The starting design is a 68-residue minibinder that rests two helices and a loop against a mostly helical patch of its target, a nucleotide-binding protein from Thermoprotei.

Target sequence: MQRKKTLRVLFDTNFLLLPARYNLNIIEGIADLLNSPYEPVVLYSTIRELRKLAERGGKIGRFSRLALKICEKLVILNDAEIEGDVDQKIVELATKLGLIVATNDVELRRKLREKGVSVIFFREKDRRLDIEGDPYYNK

Starting binder: QPPPYDEAEFARFMRFIREVSPDGRHADDTGRVLLQQVFPRLARNSPAVLARMRRELAAQGLLADDDQ

In silico complex, binder last:
């Protein structure tokens, strides 16, 4: 069956901190997991969260500054007209646009799965990326 | 004879290193992630790029201890 569109993966804040914490290649790791090229995307609100964290000292500041450099390779989605907190914006956009979401937040993952949104997450015990849901079914 | 990687891209990589790790601490870890995620063409020459990064940071007095 011929594929009709490129998959898109929306990264949340904590997922973008994983490369620094675990020396993890999230861009290529997700391509391997999907066995397909994809477009990595991030919300403008997520970048604002990272900018605030980047001003802090210690590990969180360094990891967030590194995440911001990774974000220069991502497509930024404008979420200014969407109401609610960042998690609500993620659920709304992923549902409407058929995005896959990369997150390790258990409650956000539950909400996304209730809407049929596929979720990529990092299994900390195994140090591996995994996916819940079929990225080609219902997007 | 130029190195097997682009000098302008290496200069950008070094700028990112200084912005993420301004004191040079953890520069090797930062450099490995940047090569993997941001600079895939430089990453083809990762050992040489990281070795040069370490020399340039040392010339600036930033390599102080084991985390470099």
């Amino acid at each position: 069956m011929q594929r009709k569109k490129t998959l898109r993966v929306l990264f949340d804040t904590n997922f973008l901190l994983l490369p620094a914490r675990y020396n993890l290649n999230i861009i290529e790791g997700i391509a391997d997991l999907l066995n397909s090229p994809y477009e990595p995307v991030v919300l403008y609100s997520t970048i604002r969260e990272l900018r605030k964290l980047a001003e802090r000292g210690g590990k969180i500041g360094r990891f967030s500054r590194l995440a911001l450099k990774i974000c220069e390779k991502l497509v930024i989605l404008n979420d200014a007209e969407i109401e609610g907190d960042v998690d609500q914006k993620i659920v709304e956009l992923a549902t409407k646009l058929g995005l896959i979401v990369a997150t390790n937040d258990v409650e956000l993952r539950r909400k996304l799965r209730e809407k049929g949104v596929s979720v990529i997450f990092f299994r900390e015990k195994d140090r591996r990326l995994d996916i819940e849901g079929d990225p080609y079914y219902n997007k | 004879q130029p190195p097997p990687y682009d000098e302008a891209e290496f200069a950008r990589f070094m700028r990112f290193i200084r912005e993420v790790s301004p004191d040079g601490r953890h520069a090797d870890d930062t450099g490995r992630v940047l090569l993997q995620q941001v600079f895939p063409r430089l990453a083809r020459n990762s050992p040489a790029v990281l070795a040069r990064m370490r020399r340039e940071l040392a010339a600036q007095g930033l390599l102080a201890d084991d985390d470099q």

On binder helix 1, R12 and E19 form salt bridges with target E72 and K69 respectively, F16 leans on target K69, and V20 meets target R65, L66 and K69. The binder's loop residue H26 lies against target R62. On helix 2, V33, L34 and V38 together cover target P19, L66, K69 and I70, while Q37 hydrogen-bonds to the backbone of target L24. All structures and binding effects here come from computation, not experiment.

## Trial 1

Problem: How does H26T, in the binder's loop, fare?

Solution: It ranks far lower than the starting design, which remains the parent, the design each trial builds on. H26 rested on target R62, but the variant has no reliable placement. Threonine may be too short to replace the ring.

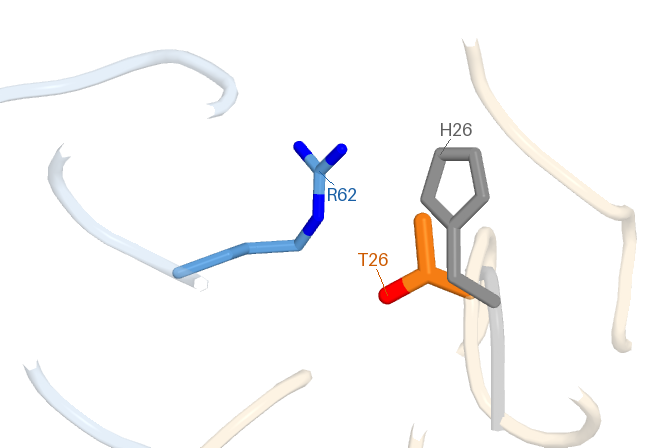
H26T beside target R62, with the old side chain gray, the new one orange and the target blue. Here and below, any dashes link polar atoms that lie close in one sampled model; the discussion ignores those that don't recur across predictions.

## Trial 2

Problem: What does V33F do on helix 2?

Solution: The rank falls sharply. V33 fitted against target P19 and L66, whereas the variant's binding mode is uncertain, suggesting too little room for a ring.

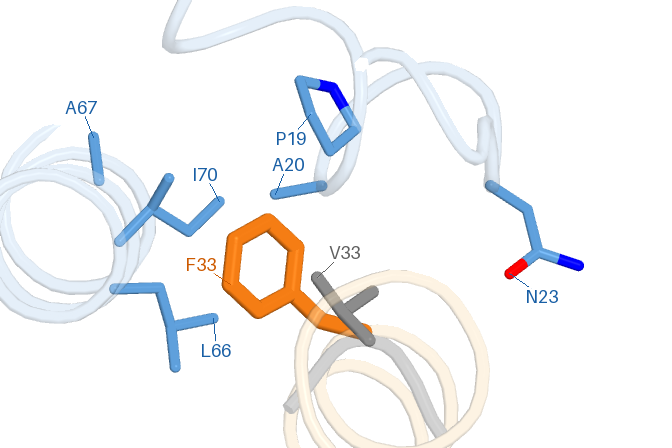
V33F among target P19, A20, N23, L66 and I70.

## Trial 3

Problem: E19D shortens an acidic side chain on helix 1. What follows?

Solution: The design ranks lower. D19 keeps the packing and salt bridge with target K69, but binder V20 loses its contact with that lysine. The shorter acid may shift the local packing.

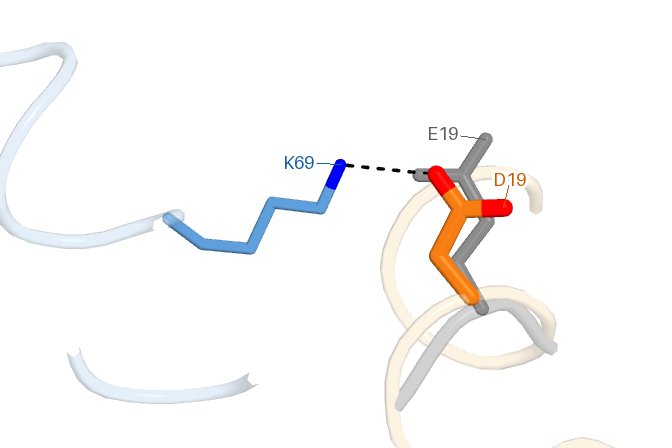
E19D next to target K69.

## Trial 4

Problem: Where does L34Q, on helix 2, rank?

Solution: Far lower than the parent. L34 lay against target L66 and K69, and the variant cannot be placed with confidence. A polar amide probably suits their hydrocarbon surfaces poorly.

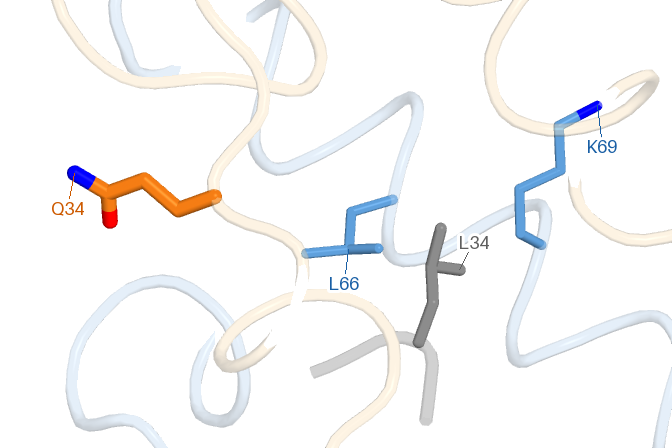
L34Q, laid onto the parent's pose, near target L66 and K69.

## Trial 5

Problem: What about L34F, which keeps that position nonpolar?

Solution: This also ranks far lower. No dependable arrangement replaces leucine's fit against target L66 and K69, so shape seems to matter as well as hydrophobicity.

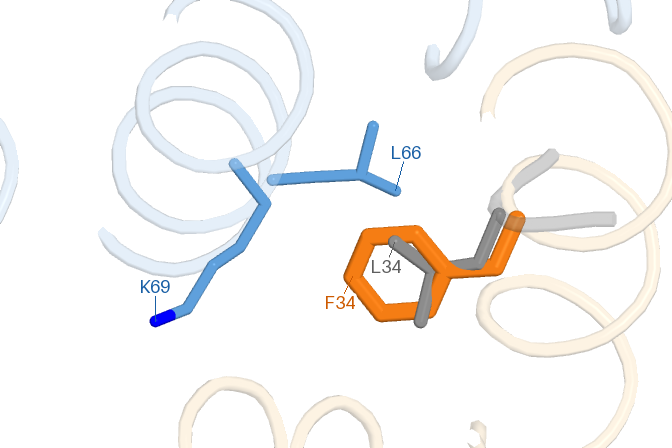
L34F with target L66 and K69.

## Trial 6

Problem: V33W puts tryptophan on helix 2. How does it compare?

Solution: It ranks much lower. Valine's packing against target P19 and L66 gives way to an uncertain complex, as with phenylalanine, again pointing to crowding.

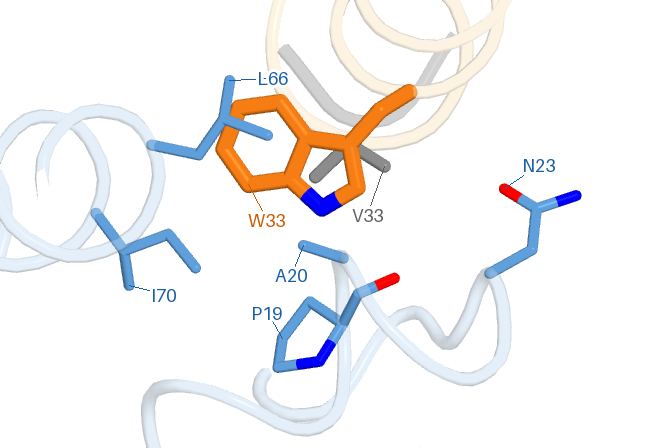
V33W amid target P19, A20, N23, L66 and I70.

## Trial 7

Problem: R32I removes a positive charge from helix 2. What is the effect?

Solution: The design ranks higher and becomes the parent. Both side chains only graze target N23, so the contacts do not explain the gain. Less repulsion from this arginine- and lysine-rich patch is one possibility.

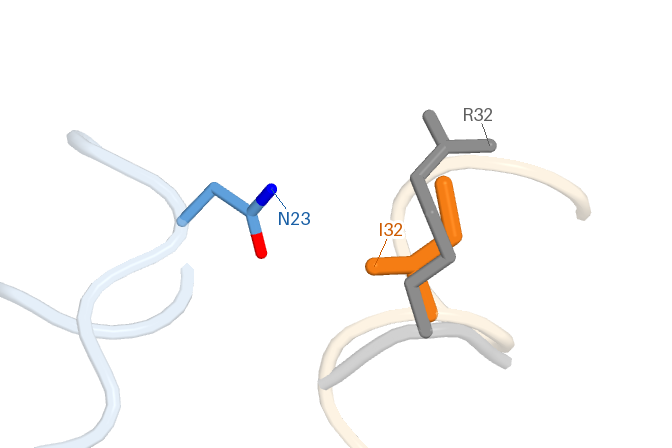
R32I near target N23.

## Trial 8

Problem: How does the loop respond to H26Q?

Solution: The variant ranks far lower. Histidine lay against target R62, whereas glutamine hardly reaches it. A flexible amide appears to be a poor substitute for the flat ring.

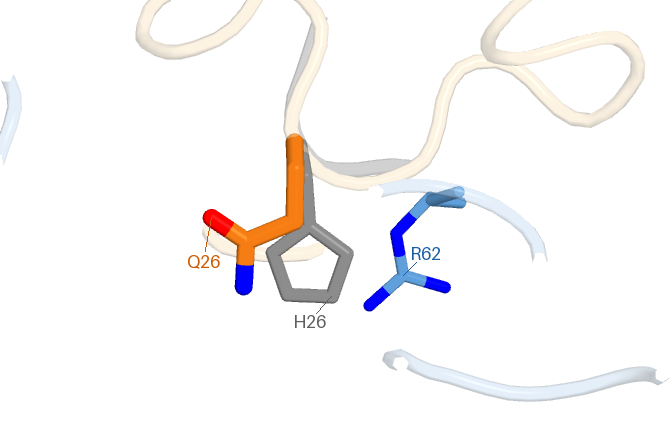
H26Q alongside target R62.

## Trial 9

Problem: What happens to L34F now that the parent carries I32?

Solution: Again it ranks far lower. The parent's leucine meets target L66 and K69, while the variant has no convincing bound position. The ring presumably still fits badly.

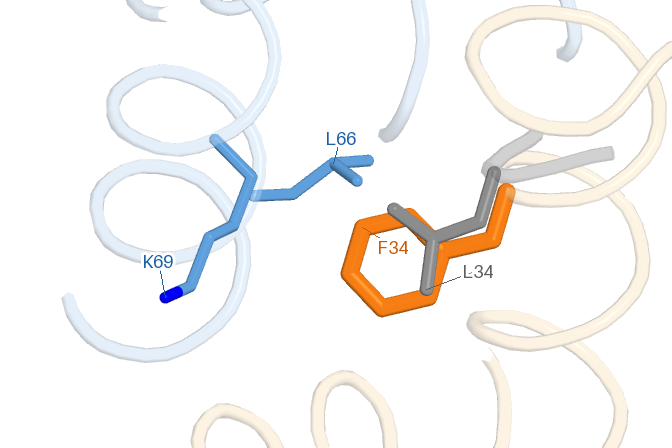
L34F beside target L66 and K69.

## Trial 10

Problem: E19N puts a neutral amide on helix 1. How does it rank?

Solution: Much lower. In this parent, E19 has packing and a salt bridge with target K69, plus a backbone hydrogen bond to target R65. The variant's placement is unreliable. Since the similarly sized aspartate cost less, the charge probably matters.

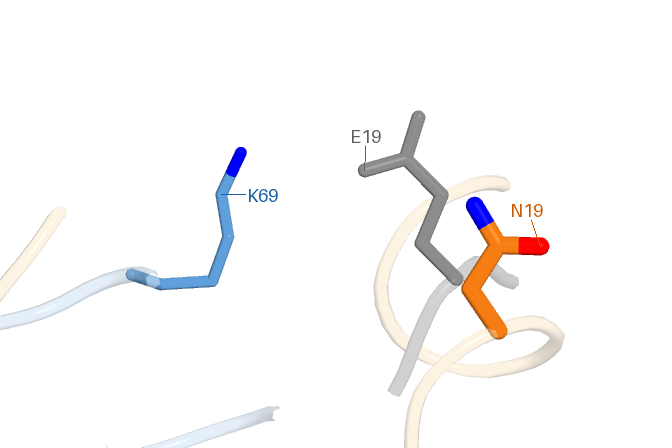
E19N near target K69.

## Trial 11

Problem: What comes of F16W, a larger aromatic on helix 1?

Solution: The rank drops steeply. F16 touched target K69, and W16 touches both K69 and E72. The contacts leave the loss unexplained, and show that covering more surface need not improve predicted binding.

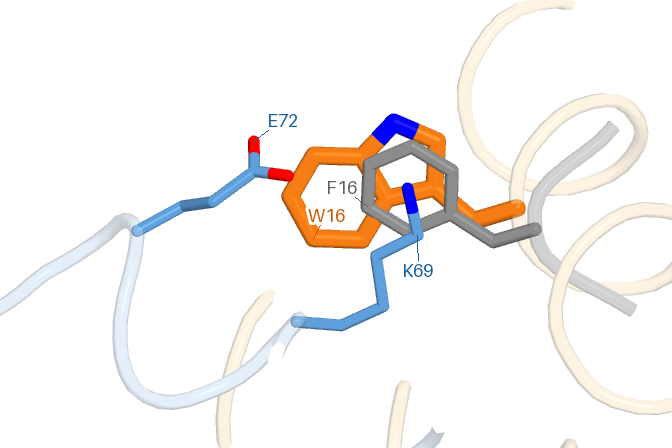
F16W with target K69 and E72.

## Trial 12

Problem: T30V swaps a hydroxyl for a methyl on helix 2. Does the rank move?

Solution: It moves higher, and V30 joins I32 in the parent. Threonine only brushed target R62, but valine settles against it. A nonpolar group of similar shape plausibly suits the arginine's hydrocarbon stem better.

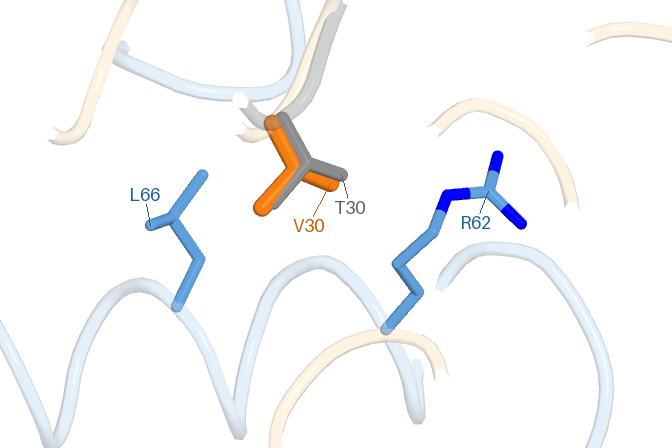
T30V next to target R62 and L66.

## Trial 13

Problem: V20D adds an acid to helix 1. What results?

Solution: The design ranks far lower. V20 nestled among target R65, L66 and K69, with its backbone hydrogen-bonded to R65, while the variant yields no trustworthy complex. Burying a carboxylate likely costs more than the nearby positive charges repay.

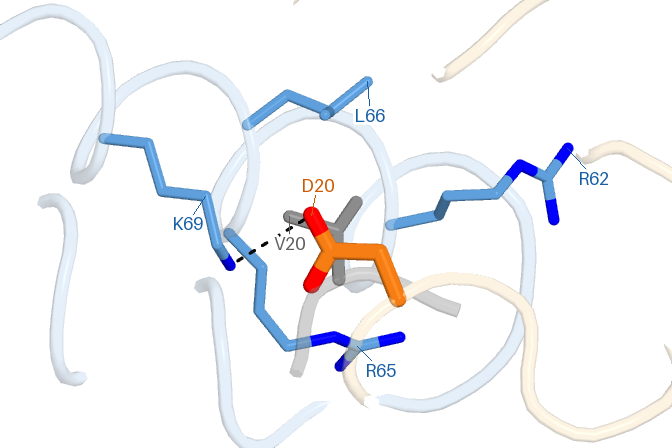
V20D among target R62, R65, L66 and K69.

## Trial 14

Problem: How does E19D fare with V30 and I32 present?

Solution: It ranks about level with the parent, which keeps E19. As before, D19 retains the packing and salt bridge with target K69, and binder V20 loses touch with that lysine. This time D19 adds a backbone hydrogen bond to target R65, which may compensate.

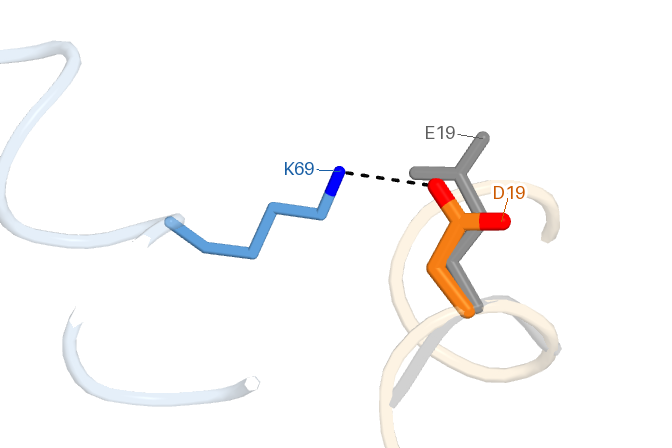
E19D beside target K69.

## Trial 15

Problem: L34I moves a side-chain branch on helix 2. What is the outcome?

Solution: A far lower rank. Leucine pressed against target L66 and K69, but isoleucine merely skims L66. Binder V33 gains contact with target N23 while binder V38 loses target I70, hinting that the helix sits differently.

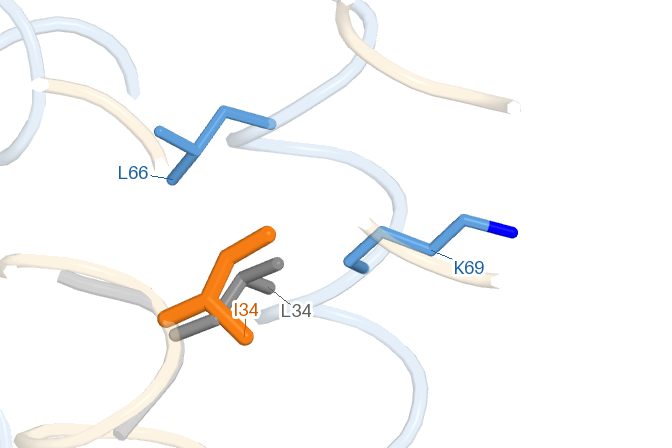
L34I near target L66 and K69.

## Trial 16

Problem: H26F exchanges one ring for another in the loop. Where does it land?

Solution: It ranks far lower. Both rings lie against target R62, so the contacts give no reason. Histidine may offer a mix of shape and polarity that threonine, glutamine and phenylalanine each lack.

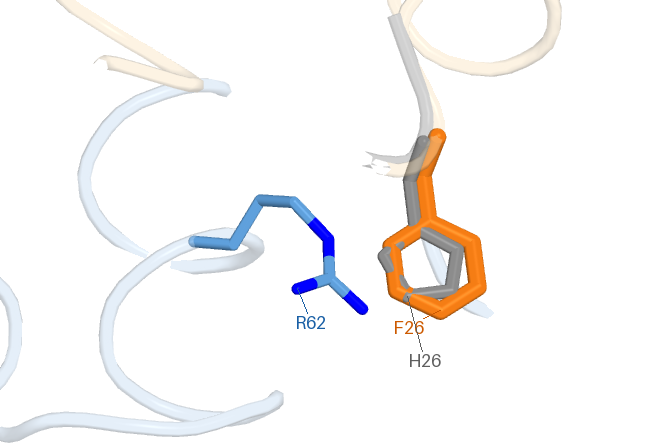
H26F with target R62.

## Trial 17

Problem: Q37N shortens an amide on helix 2. How does it compare?

Solution: It ranks higher and is kept. N37 gives up glutamine's contact with target P19, but still meets target N25 and I70, and hydrogen-bonds to the target backbone at I26 as well as L24. Binder Q36 also gains packing and a backbone hydrogen bond with target N25. The shorter side chain seems to draw the helix toward this loop.

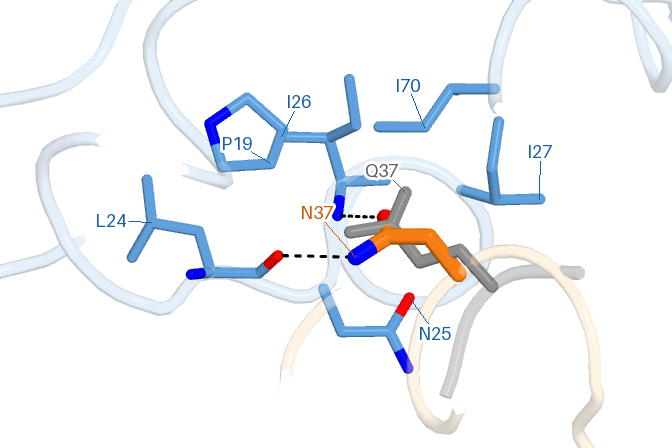
Q37N among target P19, L24, N25, I26 and I70.

## What the target wants

The best design carries T30V, R32I and Q37N. It ranks far higher than the start, and its interface is predicted with confidence.

Final binder: QPPPYDEAEFARFMRFIREVSPDGRHADDVGIVLLQNVFPRLARNSPAVLARMRRELAAQGLLADDDQ

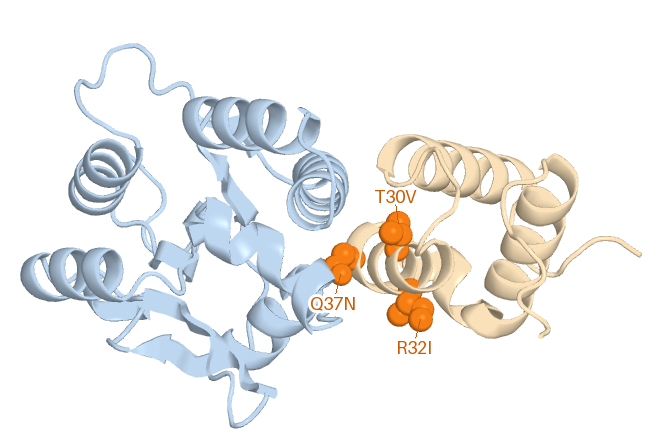
The whole final complex, with the target pale blue, the binder pale orange and side chains that differ from the start as orange spheres.

The predictions favor a closely fitted aliphatic core around target L66, with valine at binder positions 20, 30 and 33 and leucine at 34. Around it they favor H26 against target R62, F16 and an acid at 19 against target K69, and N37 bonded to the backbone of target L24 and I26. At the edge, isoleucine is preferred to arginine at binder position 32. Binder R12 and V38 also meet the target, at E72 and I70, but were never varied.

On the binder, the predictions disfavor aromatics at 33, aspartate at 20, tryptophan at 16, asparagine at 19, and every replacement tried at 26 and 34, even one as modest as leucine to isoleucine.